The target was a bacterial DNA-binding transcriptional regulator of the FadR family. The site was a mostly helical surface, with exposed methionine, alanine and tyrosine side chains among charged residues, many of them acidic.

Target sequence: MEKKASSNKYYETILDWFKSQIMSGELKEGDTIPSERELATRFGVSRVPVREALRILEYIGIVSNTADGMTVQKVDIQLLNPKANFATDITMETIENLFEVRIFLESAAAYYAAKRRTDEDIRLMHESIHQMLEAIDSQSKDDEAIIKASHDFHFHVIEAAKNPVLSNMYRNLYDLLEISKQYTMKPTEVSDATVMDHEAILYKIESGNADEASRYMKFHLSRAMRKLNPEEE

Starting 84-residue minibinder: SRIREAIERLAAEYGAEERRLRAMARFGRFQLQHYARRNGLRPLSEEEEDEFVLEALEAKASNPDFDEEILEALVADYVRRKGR

The two are predicted to dock like this:
């Protein structure tokens, strides 16, 4: 947990560095990007924030894997406009696009979890909700514990669906999921609603109500998505 | 024990799945606890929670149209009856 705020700061720095390199012409279309290890050394960070930044750049089309390695792609200069909060804006757009995919994947996971869950799956989901309640009710309001408990609940629903393809798809989004946690949980304003949503989803899964489990998950994630851009609501 | 025995009895009496009744027991207890916390009420005792859960189980087992709105109404009514 200690690396959440540090990781957030470092990937933004790396994103802004890429903007500057492309704007200056130091990196051009077709250039091969230094390795994750070399970038980590250059920034004095672990490989985690480097991977996070590269994943965002890949999703928005600035870099991609080619036969020659990770390379710079043709870039729309408007995306690099210096008037914008570049790192923040492209991160938020990527997270919004992630949530569109999450709504369908996790709603399907809840559907199949209701049909395929074991008693162990139910116990794990219940444990994550209990941990969230404890963190909310603590005198310190432990934000990191609240975020972790929320993530654990969604992970347990995915695993309860018993579909390896779905699990693999979810894992491939892991770096973006870690970034998104920072933006979707506001402990003072959202935590009670999140606990209620999770408990209702668990109730539908435990009861075997597949269609309702799916709809409740969709509603929950749609609510979380709206919180990403409060100015645009 | 009280709750487990009630679930077994109600499942036999109404032909309900024990798993669905166990889910209702847990969900009903959670809903009562949440209602009390949201409204700033004193924490309910385990005995009060068990009493409510037994009422919710009976309502669920005997009413095929039982839903979350009915459960919410039962929670509010229980708290009112306890002088809260």
């Amino acid at each position: 947990m200690e690396k959440k705020a540090s990781s957030n700061k470092y990937y933004e720095t790396i994103l802004d560095w890429f903007k500057s390199q492309i704007m200056s012409g130091e990196l051009k279309e077709g250039d091969t990007i230094p390795s994750e290890r070399e970038l980590a050394t250059r920034f004095g960070v672990s490989r985690v924030p480097v991977r996070e930044a590269l994943r965002i750049l890949e999703y928005i089309g600035i870099v991609s894997n080619t036969a020659d390695g990770m390379t710079v792609q043709k870039v729309d200069i408007q995306l690099l406009n210096p008037k914008a909060n570049f790192a923040t804006d492209i991160t938020m757009e990527t997270i919004e696009n992630l949530f569109e995919v999450r709504i369908f994947l996790e709603s399907a996971a809840a559907y199949y979890a209701a049909k395929r869950r074991t008693d162990e799956d139910i116990r794990l989901m219940h444990e994550s909700i209990h941990q969230m309640l404890e963190a909310i009710d603590s005198q310190s309001k432990d934000d990191e514990a609240i975020i972790k408990a929320s993530h654990d609940f969604h992970f347990h629903v995915i695993e309860a669906a018993k579909n390896p393809v779905l699990s693999n798809m979810y894992r491939n989004l892991y770096d973006l999921l870690e970034i998104s946690k920072q933006y979707t949980m506001k402990p003072t304003e959202v935590s009670d609603a999140t606990v209620m949503d999770h408990e209702a989803i668990l109730y539908k899964i435990e009861s075997g109500n597949a269609d309702e489990a799916s709809r409740y998950m969709k509603f929950h994630l749609s609510r979380a998505m709206r919180k990403l851009n409060p100015e645009e609501e | 024990s009280r709750i487990r025995e009630a679930i077994e009895r109600l499942a036999a009496e109404y032909g309900a799945e024990e798993r669905r009744l166990r889910a209702m027991a847990r969900f009903g207890r959670f809903q009562l606890q949440h209602y009390a916390r949201r409204n700033g009420l004193r924490p309910l005792s385990e005995e009060e929670e068990d009493e409510f859960v037994l009422e919710a189980l009976e309502a669920k087992a005997s009413n095929p149209d039982f839903d979350e709105e009915i459960l919410e109404a039962l929670v509010a009514d229980y708290v009112r009856r306890k002088g809260r």

All structures and outcomes here were computed, so they are plausible predictions that no measurement has verified.

The starting binder docked mainly through helix 2. Its Ala23, Met24 and Phe27 gathered around target Tyr203, while its Phe30 and His34 lay against target Met196. Salt bridges joined binder Arg26 to target Glu199 and Glu206, binder Arg37 to target Asp192, and binder Glu68, on helix 4, to target Lys204. Each mutant was made from and compared with the best design so far, called the parent. All mutations were in the binder.

## Mutant 1: position 20

The predicted binding outcome for p.Arg20Glu, compared with the parent, was a gain. On helix 2, Arg20 had rested against target Ser207 and hydrogen-bonded to its backbone and to target Asn209. Glu20 only grazed Ser207. Binder Ala23 now settled against that serine, and binder Arg19 stopped leaning on target Arg117. These contacts did not clearly explain the gain, though less positive charge near Arg117 may have helped. The mutation was carried forward.

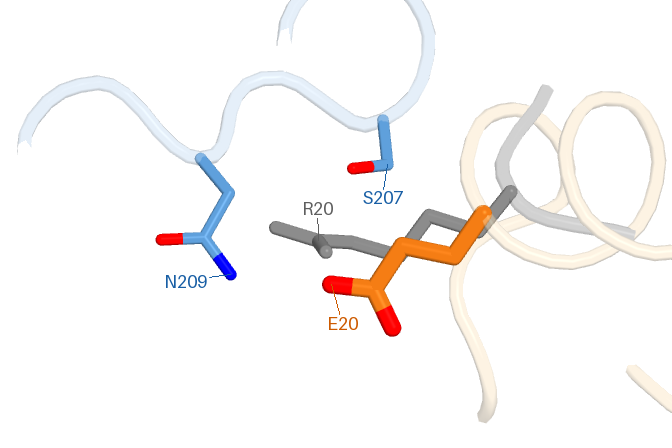
The p.Arg20Glu mutation, with the old side chain in gray, the new one in orange, and target Ser207 and Asn209 in blue. Dashes in these pictures mark polar contacts in a single prediction; a bond that most other predictions lack is treated as absent in the text.

## Mutant 2: position 37

With p.Arg37Val swapped in, the design ended up a far weaker predicted binder. In this parent, Arg37 on helix 2 only brushed target Leu133, and the mutant could not be placed reliably on the target. So light a contact hardly explained the loss. Valine's poor helix propensity, or the removal of positive charge facing an acidic surface, may have mattered. Arg37 stayed.

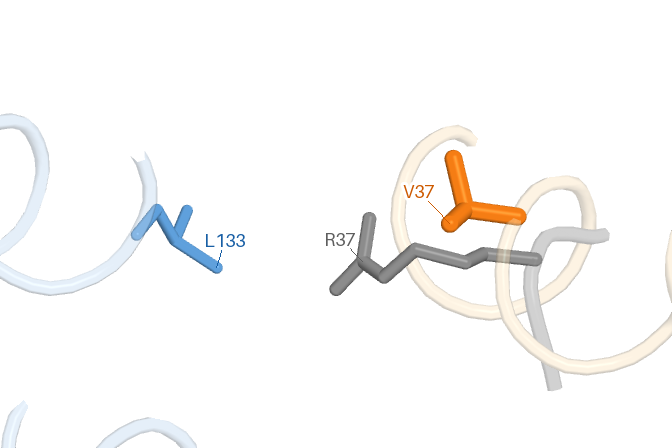
The p.Arg37Val mutation beside target Leu133.

## Mutant 3: position 19

The modelled effect of p.Arg19Gln on binding was neutral. Arg19 on helix 2 had held its positive charge close to target Arg117, whereas Gln19 hydrogen-bonded to that residue. Trading repulsion for a hydrogen bond looks attractive, but water may have dampened both at this edge of the site. The parent was retained.

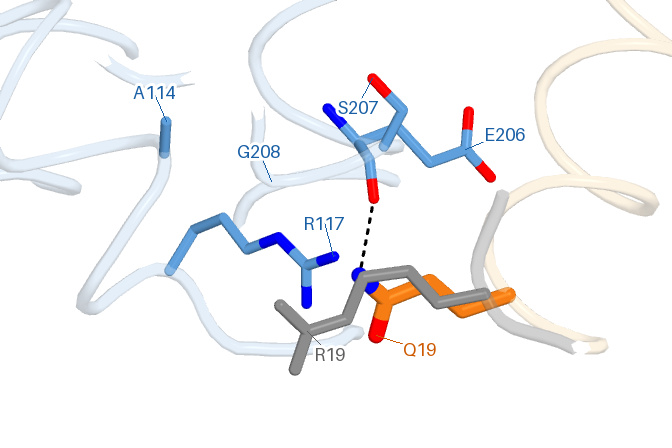
The p.Arg19Gln mutation with target Arg117, Glu206 and Ser207.

## Mutant 4: positions 27, 31 and 34

Taken together, p.Phe27Gly, p.Gln31Thr and p.His34Tyr gave a mutant expected to bind far less tightly than the parent. Along helix 2, Phe27 had covered target Glu199, Ala200 and Tyr203, His34 had met target Met196, and Gln31 had just reached that methionine. No dependable binding arrangement emerged afterwards. Glycine removes the ring and tends to destabilize helices, making it a reasonable suspect, but its effect was not isolated. None was kept.

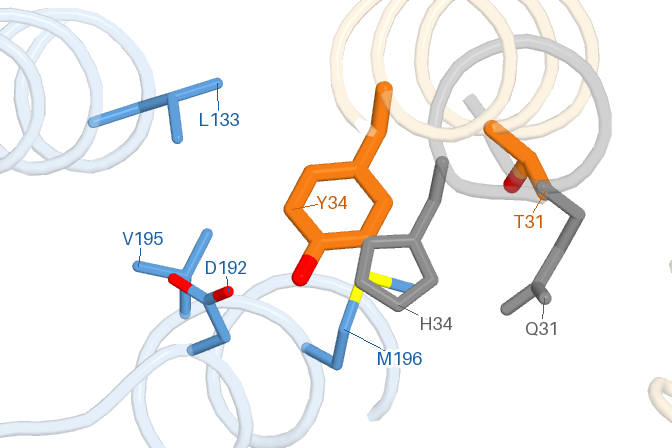
The p.His34Tyr and p.Gln31Thr mutations with target Leu133, Asp192, Val195 and Met196.

## Mutant 5: position 23

Engineered into the parent, p.Ala23Lys greatly loosened predicted binding. The small Ala23 on helix 2 had nestled against target Tyr203, Glu206 and Ser207, and with lysine the docking became uncertain. Although a nearby glutamate might seem to invite a positive charge, there was probably too little room for so long a side chain. Alanine was retained.

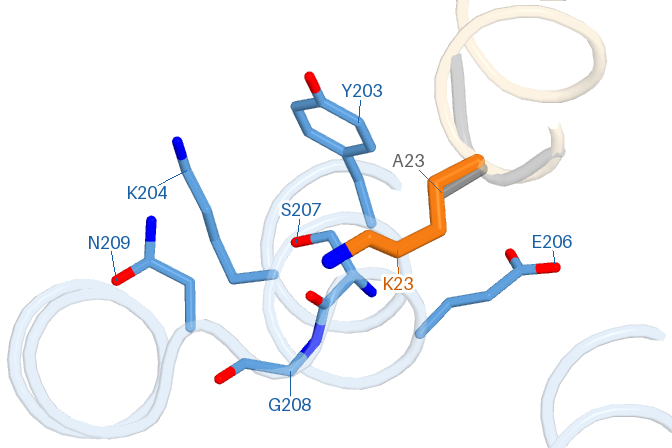
The p.Ala23Lys mutant overlaid on the parent's pose, with target Tyr203, Glu206 and Ser207.

## Mutant 6: positions 19, 24 and 27

For p.Arg19Gln, p.Met24Leu and p.Phe27Tyr together, the computed binding outcome was a gain over the parent. Gln19 replaced the like-charge pairing with a hydrogen bond to target Arg117, and also lay against target Ser207, bonding to its backbone. Leu24 kept methionine's contact with target Tyr203, and Tyr27 covered the same target residues as phenylalanine had.

Since Gln19 alone had been neutral, the benefit may have come from the less flexible leucine, the tyrosine or the combination. All three helix 2 mutations went forward.

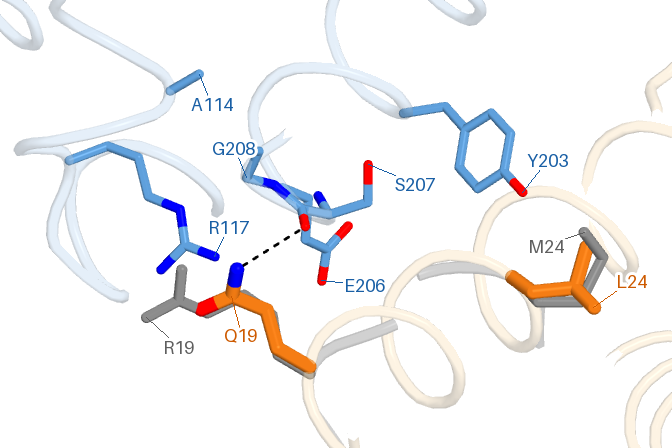
The p.Arg19Gln and p.Met24Leu mutations with target Arg117, Tyr203 and Ser207.

## Mutant 7: position 22

Swapping in p.Arg22Lys left the design predicted to bind much like the parent. Both side chains at this helix 2 position only skimmed target Glu206. Keeping the positive charge at a marginal contact presumably changed little, and the mutation was not adopted.

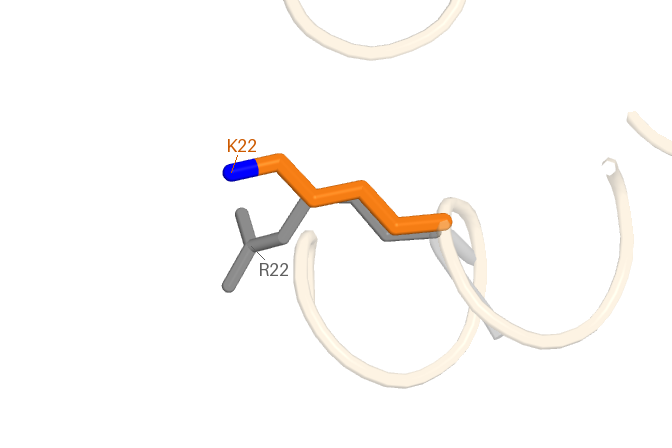
The p.Arg22Lys mutation, with no target residue near enough to be drawn.

## Mutant 8: positions 4, 19 and 30

The combined effect of p.Arg4Glu, p.Gln19Arg and p.Phe30Arg on predicted binding was negative. Position 4, on helix 1, had no lasting target contact either way. Arg19 gave up glutamine's hydrogen bonds and lay against the like-charged target Arg117, though it formed a salt bridge with target Asp119. Binder Ala23 lost touch with target Ser207.

Phe30 had spanned target Val195, Met196 and Glu199, while Arg30 met only Glu199, forming a salt bridge. The new ion pairs may not have repaid the lost hydrophobic packing, but this mutant could not separate the causes. The parent stood.

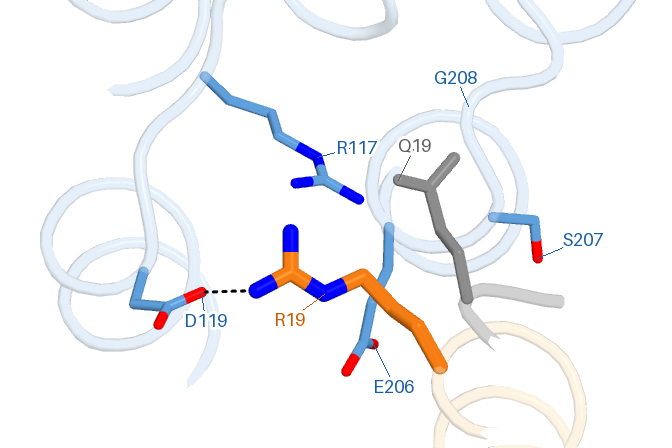
The p.Gln19Arg mutation with target Arg117, Asp119 and Ser207.

## Mutant 9: positions 26, 34 and 68

As a set, p.Arg26Val, p.His34Asp and p.Glu68Leu were predicted to leave the binder far less tightly bound. Arg26 had rested on target His126 and paired with Glu206, and His34 had contacted target Met196. Glu68 had made a salt bridge to target Lys204 and a hydrogen bond to target Tyr216. The mutant yielded no trustworthy complex. Lost charge pairing and a new aspartate facing an acidic surface could both have contributed. The set was discarded.

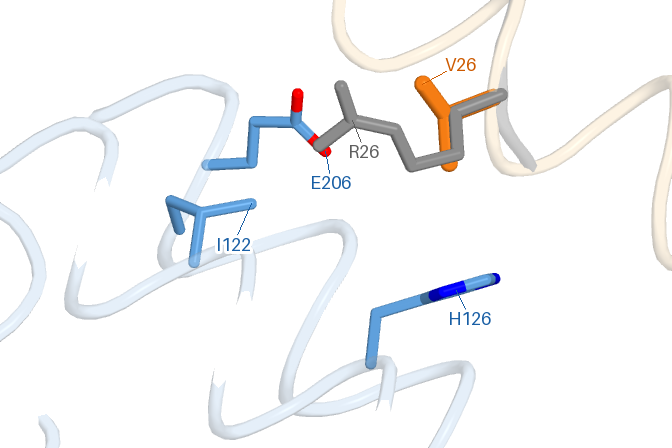
The p.Arg26Val mutation overlaid on the parent's pose, with target Ile122, His126 and Glu206.

## Mutant 10: positions 4, 19 and 27

Built into the parent, p.Arg4Glu, p.Gln19Arg and p.Tyr27Phe roughly preserved modelled binding. Position 4 again made no persistent contact. Arg19 lost glutamine's hydrogen bonds and sat against target Glu206 and Ser207, near Arg117. Phe27 covered the same surface as tyrosine, suggesting that the hydroxyl was dispensable.

The parent was kept. Because mutant 8 shared the first two mutations, suspicion for that loss shifted toward p.Phe30Arg.

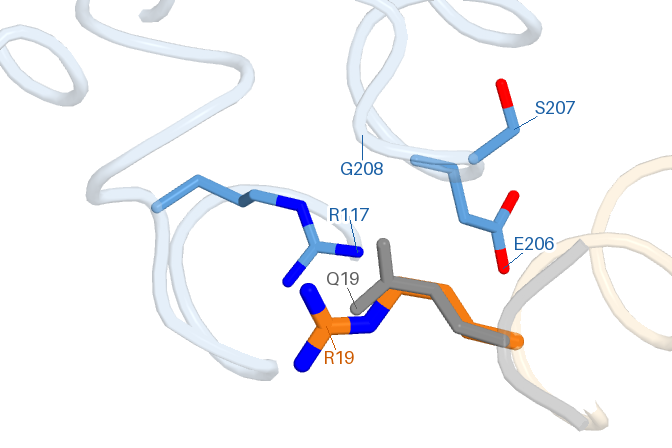
The p.Gln19Arg mutation with target Arg117, Glu206, Ser207 and Gly208.

## Mutant 11: position 68

Against the parent, the expected binding outcome for p.Glu68Arg was a loss. Glu68 had reached from helix 4 to target Lys204 and Tyr216, whereas Arg68 found no stable partner. Reversing the charge probably turned attraction to the lysine into repulsion. Glutamate stayed.

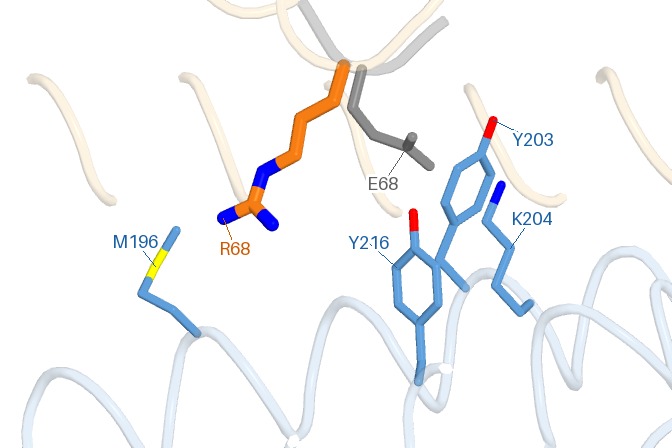
The p.Glu68Arg mutation with target Lys204 and Tyr216.

## Mutant 12: position 19

With p.Gln19Arg swapped in alone, predicted binding ended up about level with the parent's. Glutamine's hydrogen bonds to target Arg117 and the Ser207 backbone gave way to bonds with the backbones of target Ala114 and Glu206. Arg19 still touched Ser207, and its new bonds may have offset the nearby positive charge of Arg117. This agreed with mutant 3, and Gln19 remained.

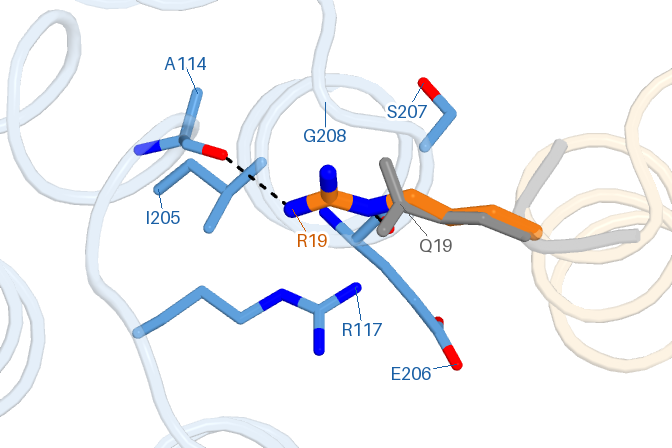
The p.Gln19Arg mutation with target Ala114, Arg117, Glu206 and Ser207.

## Mutant 13: positions 24, 38 and 68

The computed effect of p.Leu24Val, p.Arg38Leu and p.Glu68Asn on binding was strongly negative. Val24 still met target Tyr203, and position 38 on helix 2 had no consistent contact before or after. Asn68 hydrogen-bonded to target Lys204 and Tyr216 but could not maintain the salt bridge. Binder Gln19 also lost its hold on target Ser207.

Losing the negative charge at position 68 echoed mutant 11, though a β-branched valine in the helix or the removal of Arg38 could also have hurt. None was carried forward.

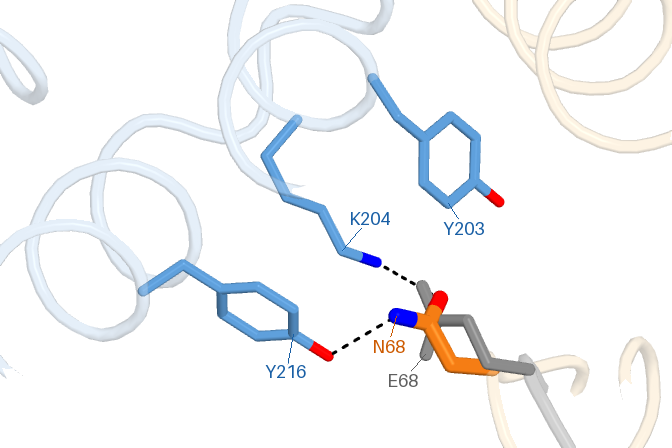
The p.Glu68Asn mutation with target Tyr203, Lys204 and Tyr216.

## Mutant 14: position 27

Taken alone, the p.Tyr27Arg mutant was predicted to bind far less tightly than the parent. Arg27 still lay on target Ala200 and Tyr203, and replaced the ring's packing against Glu199 with a salt bridge. However, binder Leu24 came away from Tyr203, and binder Glu68 lost its bridge to target Lys204. A flat aromatic ring here probably helped seat the neighbouring contacts. Tyr27 was retained.

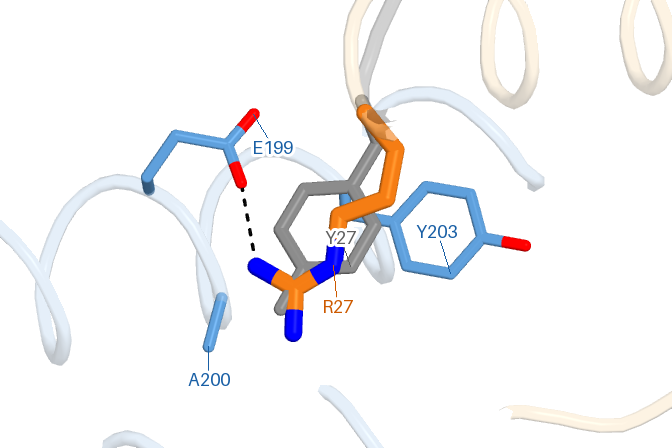
The p.Tyr27Arg mutation with target Glu199, Ala200 and Tyr203.

## Mutant 15: position 34

Engineered into the parent, p.His34Phe tightened predicted binding. His34 on helix 2 had packed against target Met196, while Phe34 also reached target Leu133 and Asp192. Binder Arg26 gained a salt bridge to target Glu199 and contact with Leu202, and binder Arg37 settled onto Leu133. In exchange, binder Gln19 lost its hydrogen bond to target Arg117, and binder Phe30 left Met196.

The larger, less polar ring probably suited the leucine and methionine better. Tyrosine and aspartate had appeared here only alongside other mutations, so those losses did not contradict this reading. Phe34 was kept.

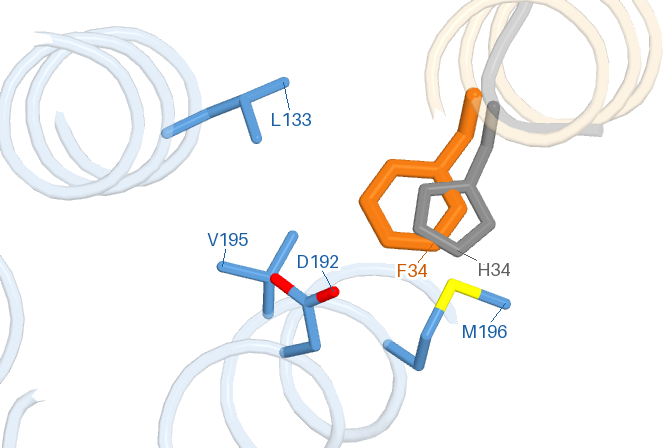
The p.His34Phe mutation with target Leu133, Asp192, Val195 and Met196.

## The resulting design and its interface

The best design overall was mutant 15, carrying p.Arg19Gln, p.Arg20Glu, p.Met24Leu, p.Phe27Tyr and p.His34Phe. It was predicted to bind far better than the starting design, with a confidently modelled interface.

Final sequence: SRIREAIERLAAEYGAEEQELRALARYGRFQLQFYARRNGLRPLSEEEEDEFVLEALEAKASNPDFDEEILEALVADYVRRKGR

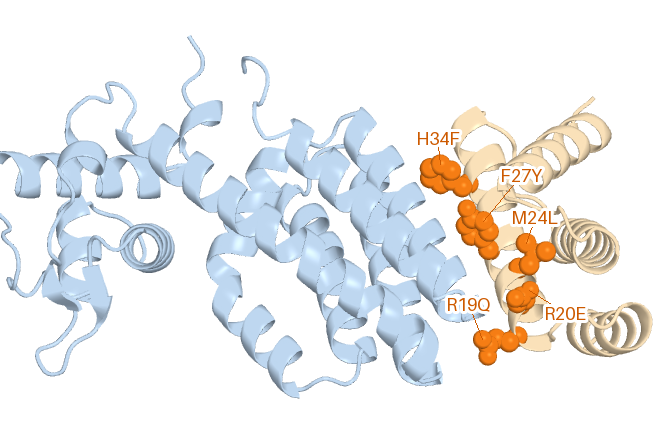
The whole final complex, with the target in pale blue, the binder in pale orange, and side chains that differ from the start as orange spheres.

The predictions favored a largely hydrophobic stripe along binder helix 2. That meant a small Ala23 and an aliphatic Leu24 against target Tyr203, an aromatic ring at position 27 over target Glu199, Ala200 and Tyr203, and Phe34 against target Leu133 and Met196. Phenylalanine also appeared preferable to arginine at position 30.

Around that stripe, they favored complementary charges. Binder Arg26 paired with target Glu199 and Glu206, and binder Glu68 with target Lys204. In the final model, binder Arg37 bridged to target Glu134 and Asp137, and binder Arg38 to target Asp137 and Asp192. Glutamate was preferred to arginine at binder position 20, while position 19 accepted glutamine or arginine and position 22 accepted arginine or lysine.

The changes to avoid, on these predictions, were a long side chain at binder position 23, valine at 37, a positive charge at 68, and giving up central aromatic packing for an extra salt bridge.